Client: The target is a bacterial ACT domain-containing protein, with this sequence: MRTECGGLIERNDLCLVEVLAYRWQPGRSCRILGLFADAGIPLCYLTIGNGADGLRNLALCVSRQHFDATAKLLEVIRADHQPRAVDMREPVTILTLYGPHFYERIALASEVYQALCRDGIDTLSLGSSVNSISVVVAEPDAPAAKASFRKRFIWPE

The starting minibinder is: MSAQEEFKRRARAVLETGTPEAIDQVLELFVEYMRNDAPPDRIDLAYEVDDGEKSLTIKFLPAN

This is the structural model for those sequences.
Amino acid sequence: MRTECGGLIERNDLCLVEVLAYRWQPGRSCRILGLFADAGIPLCYLTIGNGADGLRNLALCVSRQHFDATAKLLEVIRADHQPRAVDMREPVTILTLYGPHFYERIALASEVYQALCRDGIDTLSLGSSVNSISVVVAEPDAPAAKASFRKRFIWPE
Amino acid sequence: MSAQEEFKRRARAVLETGTPEAIDQVLELFVEYMRNDAPPDRIDLAYEVDDGEKSLTIKFLPAN
């Protein structure tokens, strides 16, 4: 039986930036994000989580039109904050399922993740909120990801 | 009142003071709300604590 939701939003033509395993320090995450703000690069998506041993992971998306400027910022991040890895992947797509019955339910996020897993699609990043669940996939995988969602979710066109 | 709902009501009262440093005081009120040039998109903010691990997600959804 498929889970009802309000709809699906697709944002294409993005870069996914990951800054992995950088040591937490007061103000550091804010300084990293400040680089994007000061360069005039709008964010489309941001998630930050604590890892083990005082390390932190950050993922964000920006439009591919900012690829060159973003690449320069990644070098500043590598130099100033010594993360274990800084990666940029493109093109990626954000797919967001939203609507009624999407209050902060871990089960729904798990359903979204497992739908993609079952169909062999890599979820590059996942971010949930009160009314929505967003996944980042490689852009070529977006049609298959939407088909995968149609197996588990139903929404009006 | 807005300034996107007073940046989501002072980032949910600094994520209900779950310190330490409530994800860097909500990334210093989300980098001065993106240094005053915030995009027109609607912000959706979520904070999760799962098995002791804390994460913050900020999403930018299209304005209707």
């Amino acid at each position: 039986m498929r889970t009802e939701c309000g709809g699906l939003i697709e944002r294409n033509d993005l870069c996914l930036v990951e800054v992995l395993a950088y040591r937490w320090q007061p103000g550091r995450s804010c300084r990293i994000l400040g680089l994007f703000a000061d360069a005039g690069i709008p964010l489309c998506y941001l998630t930050i989580g604590n890892g083990a041993d005082g390390l932190r992971n950050l993922a964000l998306c920006v439009s591919r039109q900012h690829f060159d400027a973003t690449a320069k910022l990644l070098e500043v991040i590598r130099a100033d904050h010594q993360p274990r890895a800084v990666d940029m992947r493109e093109p990626v797509t954000i797919l967001t399922l939203y609507g009624p019955h999407f209050y902060e339910r871990i089960a729904l996020a798990s359903e979204v993740y497992q739908a993609l897993c079952r169909d062999g699609i890599d979820t590059l990043s996942l971010g949930s909120s009160v009314n929505s669940i967003s996944v980042v996939v490689a852009e070529p995988d977006a049609p298959a990801a939407k088909a995968s969602f149609r197996k588990r979710f139903i929404w009006p066109e | 009142m807005s300034a996107q709902e007073e940046f989501k009501r002072r980032a949910r009262a600094v994520l209900e003071t779950g310190t330490p440093e409530a994800i860097d005081q909500v990334l210093e009120l989300f980098v001065e709300y993106m240094r005053n040039d915030a995009p027109p998109d609607r912000i959706d903010l979520a904070y999760e604590v799962d098995d002791g691990e804390k994460s913050l997600t900020i999403k930018f959804l299209p304005a209707n």

Consultant: All the structures and changes in binding here are predictions, not measurements.

Client: What happens with the binder swaps L27A/D44E?

Consultant: L27 rests against the target's L33 and I48, and D44 hydrogen-bonds to target S129 and S132. The mutant is predicted to bind better and becomes the running best. A27 only grazes the hydrophobic patch, while E44 keeps the serine bonds. Less bulk at 27 or longer reach at 44 may help, but neither swap can be credited alone.

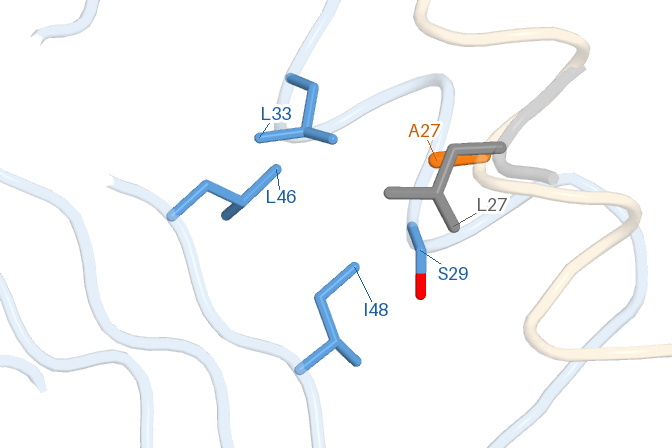
L27A, with the old side chain gray, the new one orange, and target S29, L33, L46 and I48 blue. Dashes in these pictures mark polar contacts in a single prediction; the text goes by what most predictions agree on, which may be fewer bonds.

Client: Building on that, what about I23M/L61E?

Consultant: I23 lies against target I48, and L61 brushes target I9, T96 and S132. The modelled interface deteriorates, so both swaps are dropped. The new residues keep the same neighbours, while binder F60 gains target Y45 and binder E21 loses target W24. These shifts offer no clear cause.

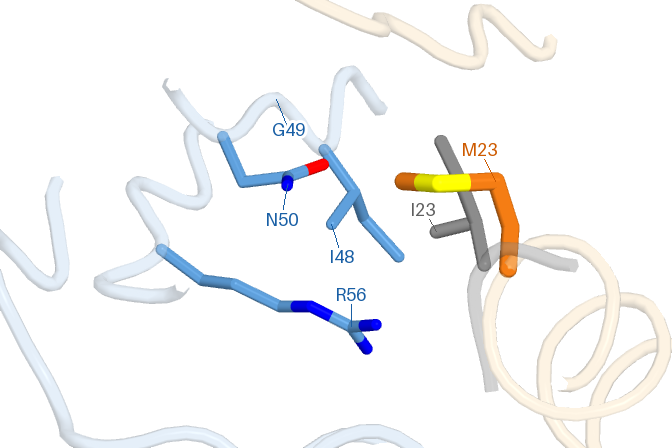
I23M beside target I48, G49, N50 and R56.

Client: And P62V?

Consultant: P62, just past the binder's second strand, contacts target I9. The swap is predicted to weaken binding, so proline stays. Valine meets target R11 instead, suggesting that proline's rigid ring helps hold the tail against I9.

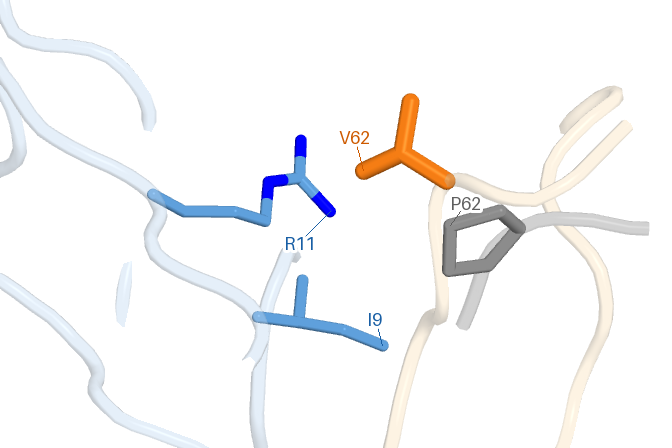
P62V with target I9 and R11.

Client: What does E28M do?

Consultant: E28 leans on C30 in the target's helix. Predicted binding is about the same, and the running best stands. Methionine also touches C30, and binder M34 picks up target L43. The contact at 28 apparently doesn't depend on charge.

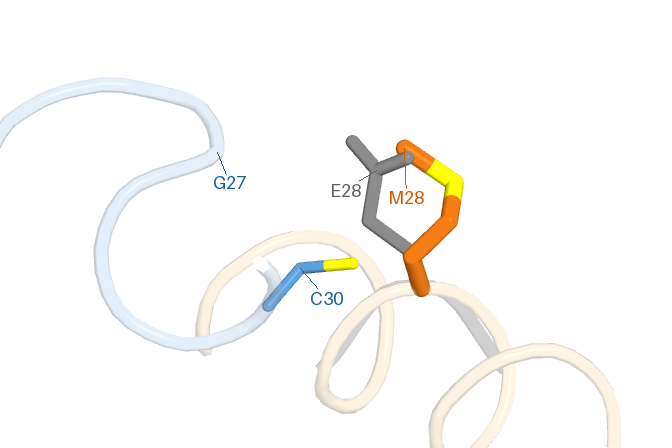
E28M near target G27 and C30.

Client: How about D24N?

Consultant: D24 hydrogen-bonds to target W24 and S29 and forms a salt bridge with target R56. This is a predicted loss, so aspartate stays. Asparagine makes none of those bonds and only skims target G27 and S29. Since the side chains are similar in size, the negative charge is probably what matters here.

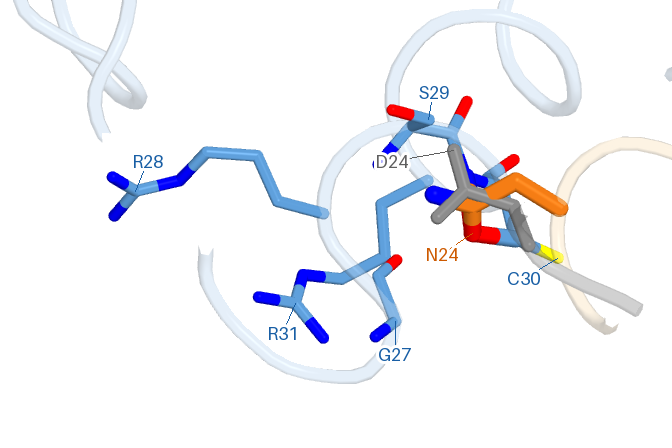
D24N near target G27, S29 and C30, with the old binder laid onto the new pose.

Client: What about F30D/R35M?

Consultant: F30 sits against target L43 and L46, and R35 forms a salt bridge with target D38. The predicted loss is large, and the mutant is set aside. It has no reliable placement on the target, so its contacts are unknown. Putting a charge against leucines could be costly, as could removing the salt bridge.

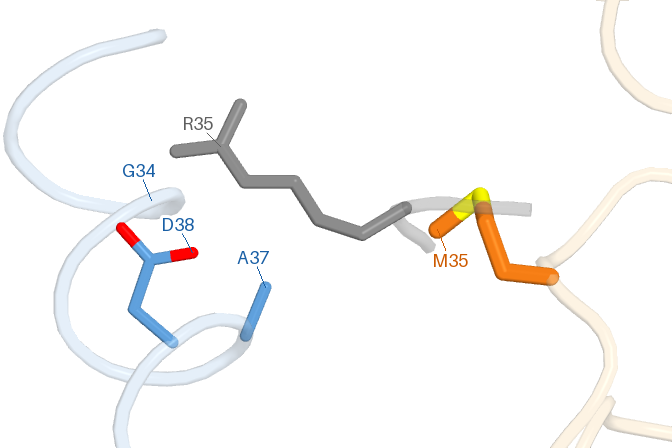
R35M near target G34, A37 and D38, with the mutant laid onto the earlier design's pose.

Client: And D24F/F60I?

Consultant: D24 has its bonds to target W24, S29 and R56, while F60, in the second strand, contacts target L43 and C44. This mutant is predicted to bind far worse and is dropped. Its position is too uncertain to read contacts from. Phenylalanine cannot replace aspartate's polar bonds, and isoleucine may fill the aromatic ring's space poorly, but their shares can't be separated.

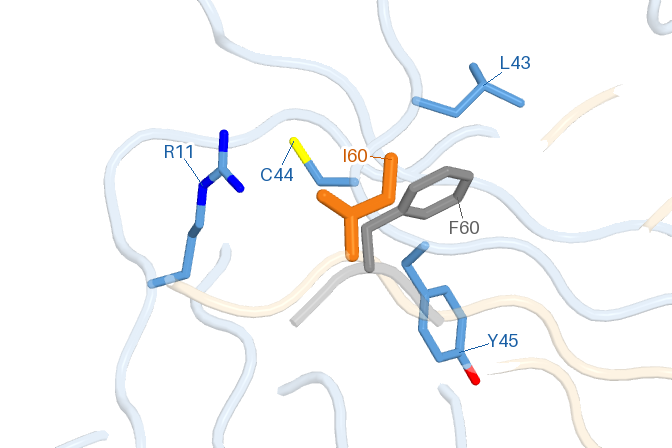
F60I with target R11, L43, C44 and Y45.

Client: What comes of K54Y?

Consultant: K54, in the second strand, pairs backbone to backbone with target N50. The swap is predicted to strengthen binding and joins the running best. Tyrosine keeps that hydrogen bond and also lies against N50, while binder P20 gains contact with target W24. The ring probably adds packing to a position already held by its backbone.

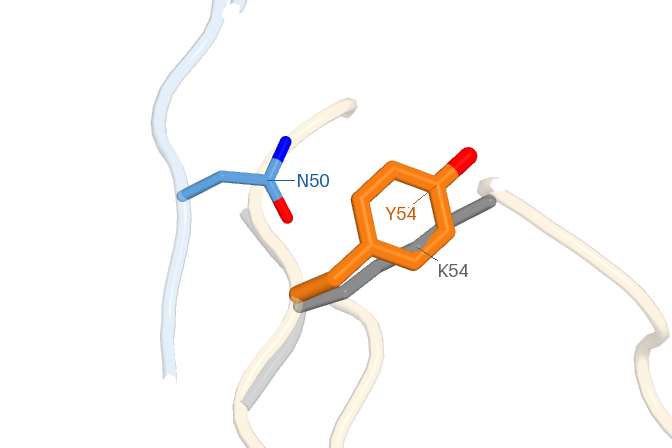
K54Y beside target N50.

Client: How does K59N fare?

Consultant: K59 reaches from the second strand to hydrogen-bond with target G127, S132 and S134, and touches S129. Predicted binding is essentially unchanged, so the swap isn't adopted. Asparagine bonds to all of these, and binder E44 gains a bond to target N131's backbone. A neutral polar group seems to serve this serine-rich patch as well as lysine does.

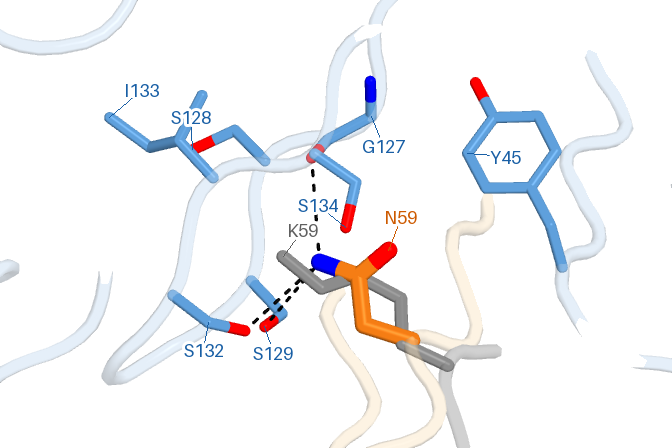
K59N among target G127, S129, S132 and S134.

Client: And S55K?

Consultant: S55, on the same strand, makes only glancing contact with target I48 and G49. The modelled interface improves, giving a new running best. Lysine lies along target T47 and hydrogen-bonds to target L126's backbone. Its length likely reaches partners that serine cannot.

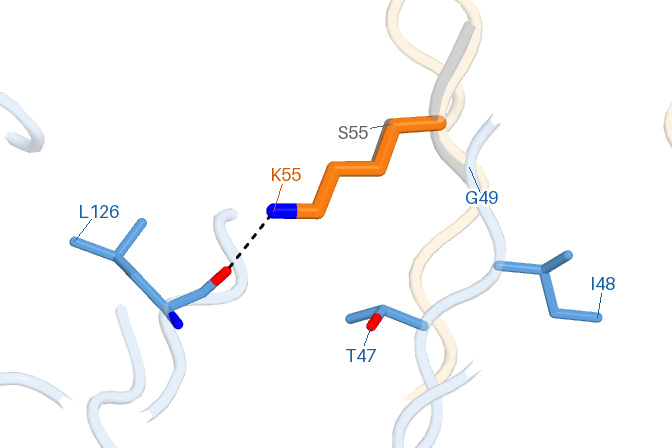
S55K with target T47, I48, G49 and L126.

Client: What about D24E/E44Q?

Consultant: In the running best, D24 pairs with target R56, and E44 bonds to target S129 and S132. Together the swaps are predicted to weaken binding, and neither is kept. Yet E24 retains the salt bridge and adds contacts with target Q25 and S29, while Q44 retains the serine bonds. The contacts don't explain the loss, though extra flexibility at 24 or the missing charge at 44 might.

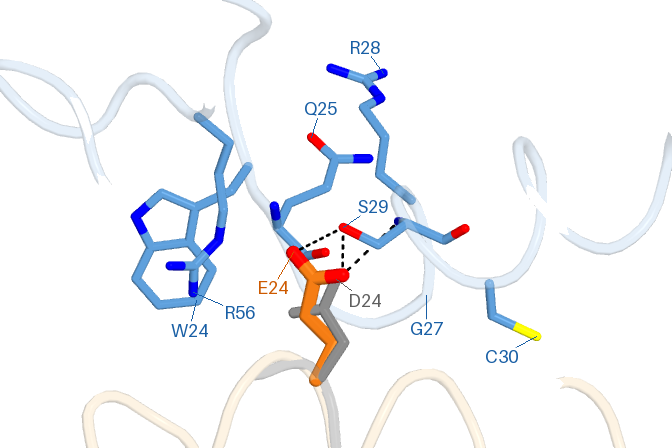
D24E near target W24, Q25, S29 and R56.

Client: What happens with F30L/K59N?

Consultant: F30 contacts target L33, L43 and L46, and K59 bonds to target G127 and the serine patch. The result is a predicted gain, and both swaps enter the running best. L30 only brushes L33 and L46, while N59 bonds to target S129, S132 and S134. Binder E44 and T57 gain bonds to the target's backbone at N131 and S128, respectively. K59N alone makes little difference before S55K, so the smaller leucine may help the strand settle, but the gain could depend on the combination.

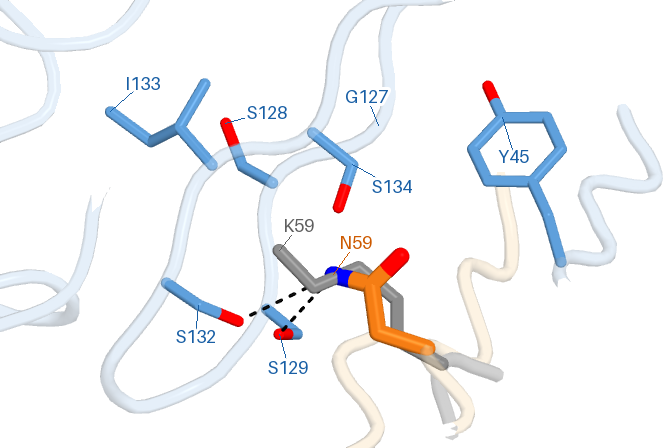
K59N with target S128, S129, S132 and S134.

Client: And D37G/G52D?

Consultant: Both are binder loop positions: D37 has no lasting target contact, and G52 grazes target N50. The modelled interface is about as good as before, so the running best stands. G37 finds no steady partner either, and D52 meets target A52, apparently a peripheral contact of little value.

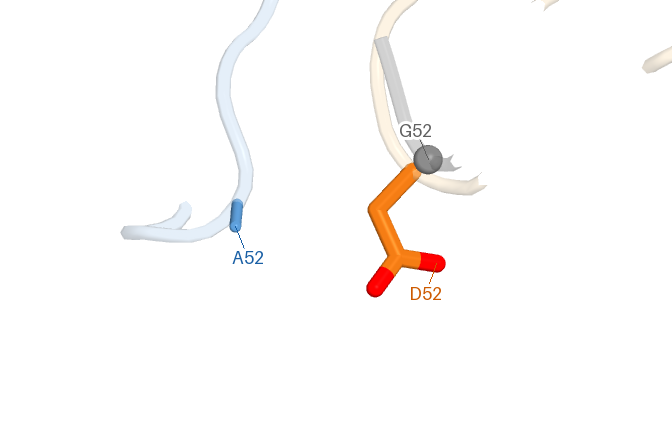
G52D beside target A52.

Client: How about V14A/E16A?

Consultant: Neither binder residue touches the target consistently. Predicted binding holds level, and the swaps aren't carried forward. The alanines make no steady contact either, which probably explains why.

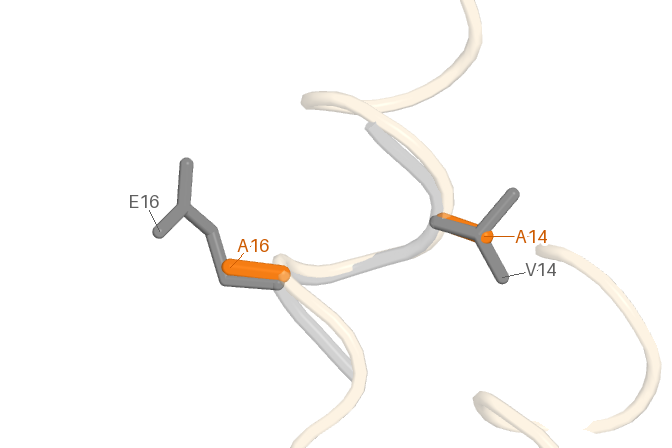
V14A/E16A, with no target residue close enough to be drawn.

Client: What does E21K/T57S do?

Consultant: E21 rests on target W24. T57, in the second strand, contacts target T47, G127 and S128 and bonds to S128's backbone. The mutant is predicted to bind worse and is discarded. K21 still touches W24, but S57 keeps only G127. Binder E44 loses its bond to target N131, although binder E48 gains one to S128. Threonine's methyl group may help seat the strand, but the charge reversal at 21 could also contribute.

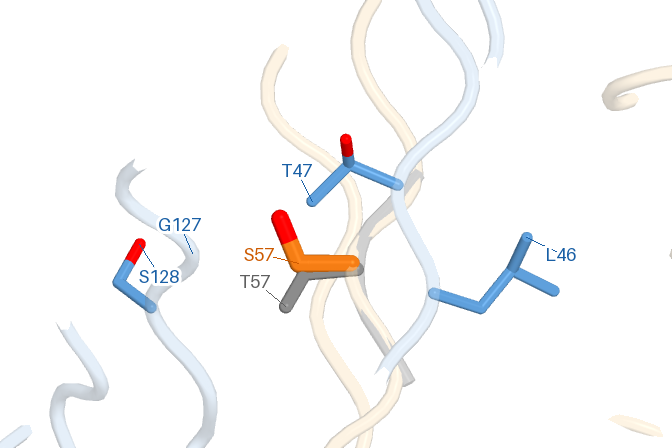
T57S with target L46, T47, G127 and S128.

Client: And E53F?

Consultant: E53, early in the second strand, lightly touches target N50. There is no appreciable predicted change, so glutamate stays. Phenylalanine merely skims target N50, G51 and A52, probably burying too little of its ring to help.

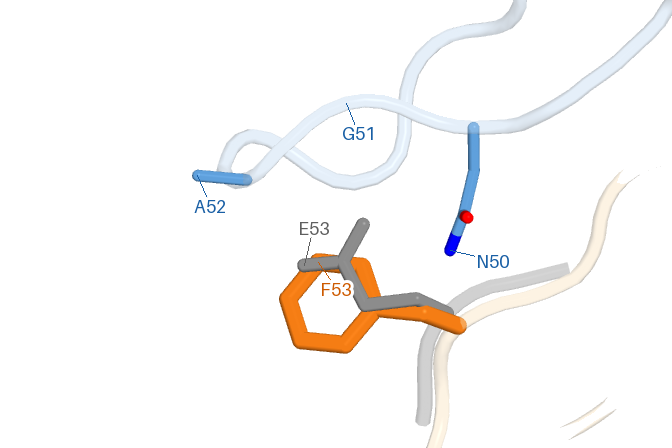
E53F near target N50, G51 and A52.

Client: What about A46T/I58Q?

Consultant: A46, in the first strand, sits against target S129. I58, in the second, lies against target L46 and pairs with its backbone. The modelled interface deteriorates sharply, and neither swap is kept. Those contacts persist, though binder T57 loses its bond to target S128, which hardly explains so large a change. A polar amide may be costly against leucine, or threonine may crowd S129.

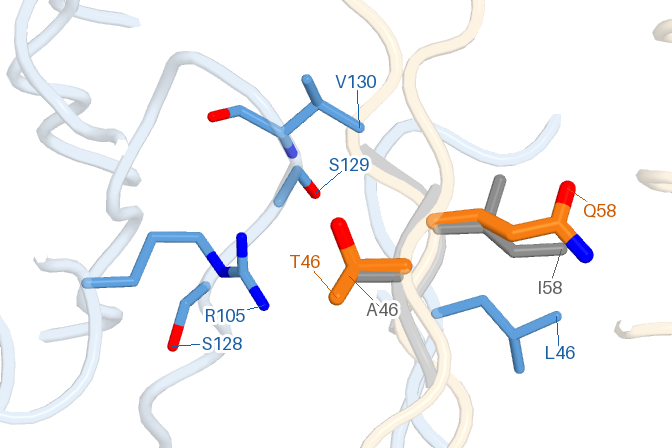
A46T/I58Q near target L46, S128, S129 and V130.

Client: Which design comes out best overall?

Consultant: It carries L27A/F30L/D44E/K54Y/S55K/K59N and is predicted to bind far better than the start, with a confidently modelled interface. Its sequence is: MSAQEEFKRRARAVLETGTPEAIDQVAELLVEYMRNDAPPDRIELAYEVDDGEYKLTINFLPAN

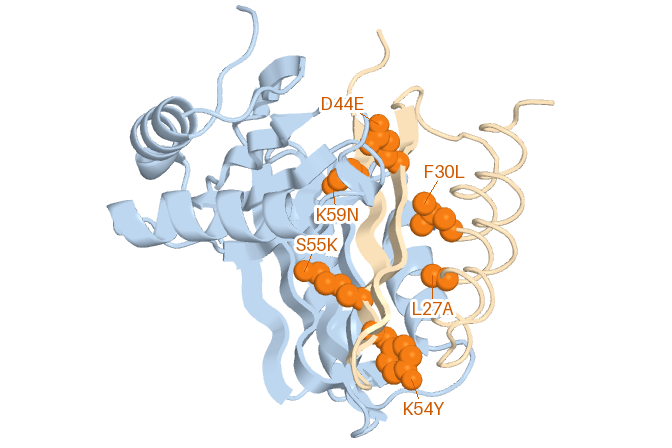
The final complex, with the target pale blue, the binder pale orange, and side chains that differ from the start as orange spheres.

Client: So what does this target want from a binder?

Consultant: The predictions favor a binder strand whose positions 54, 56 and 58 pair with the target's backbone at N50, I48 and L46. Along it, they favor tyrosine at 54 against target N50, and a long hydrogen-bond donor such as lysine at 55, reaching past target T47 to L126. Threonine at 57 and hydrophobic residues at 58 and 60 look worth keeping, though that evidence comes from paired swaps. Proline is preferred to valine at 62.

The target's serine patch suits polar side chains, such as binder E44 and N59, with a small residue at 46. Elsewhere, the best model pairs binder D24, R35 and D41 with target R56, D38 and R11, respectively, and the support is clearest for D24. Binder V31 and M34 cover the target's helix, while the smaller nonpolar A27 and L30 belong to favored combinations.

The predictions argue against removing the charge at binder position 24 and, less directly, against charged or polar residues at 30 and 58. Swaps at the fringe offer little, and extra contacts alone don't guarantee a predicted gain.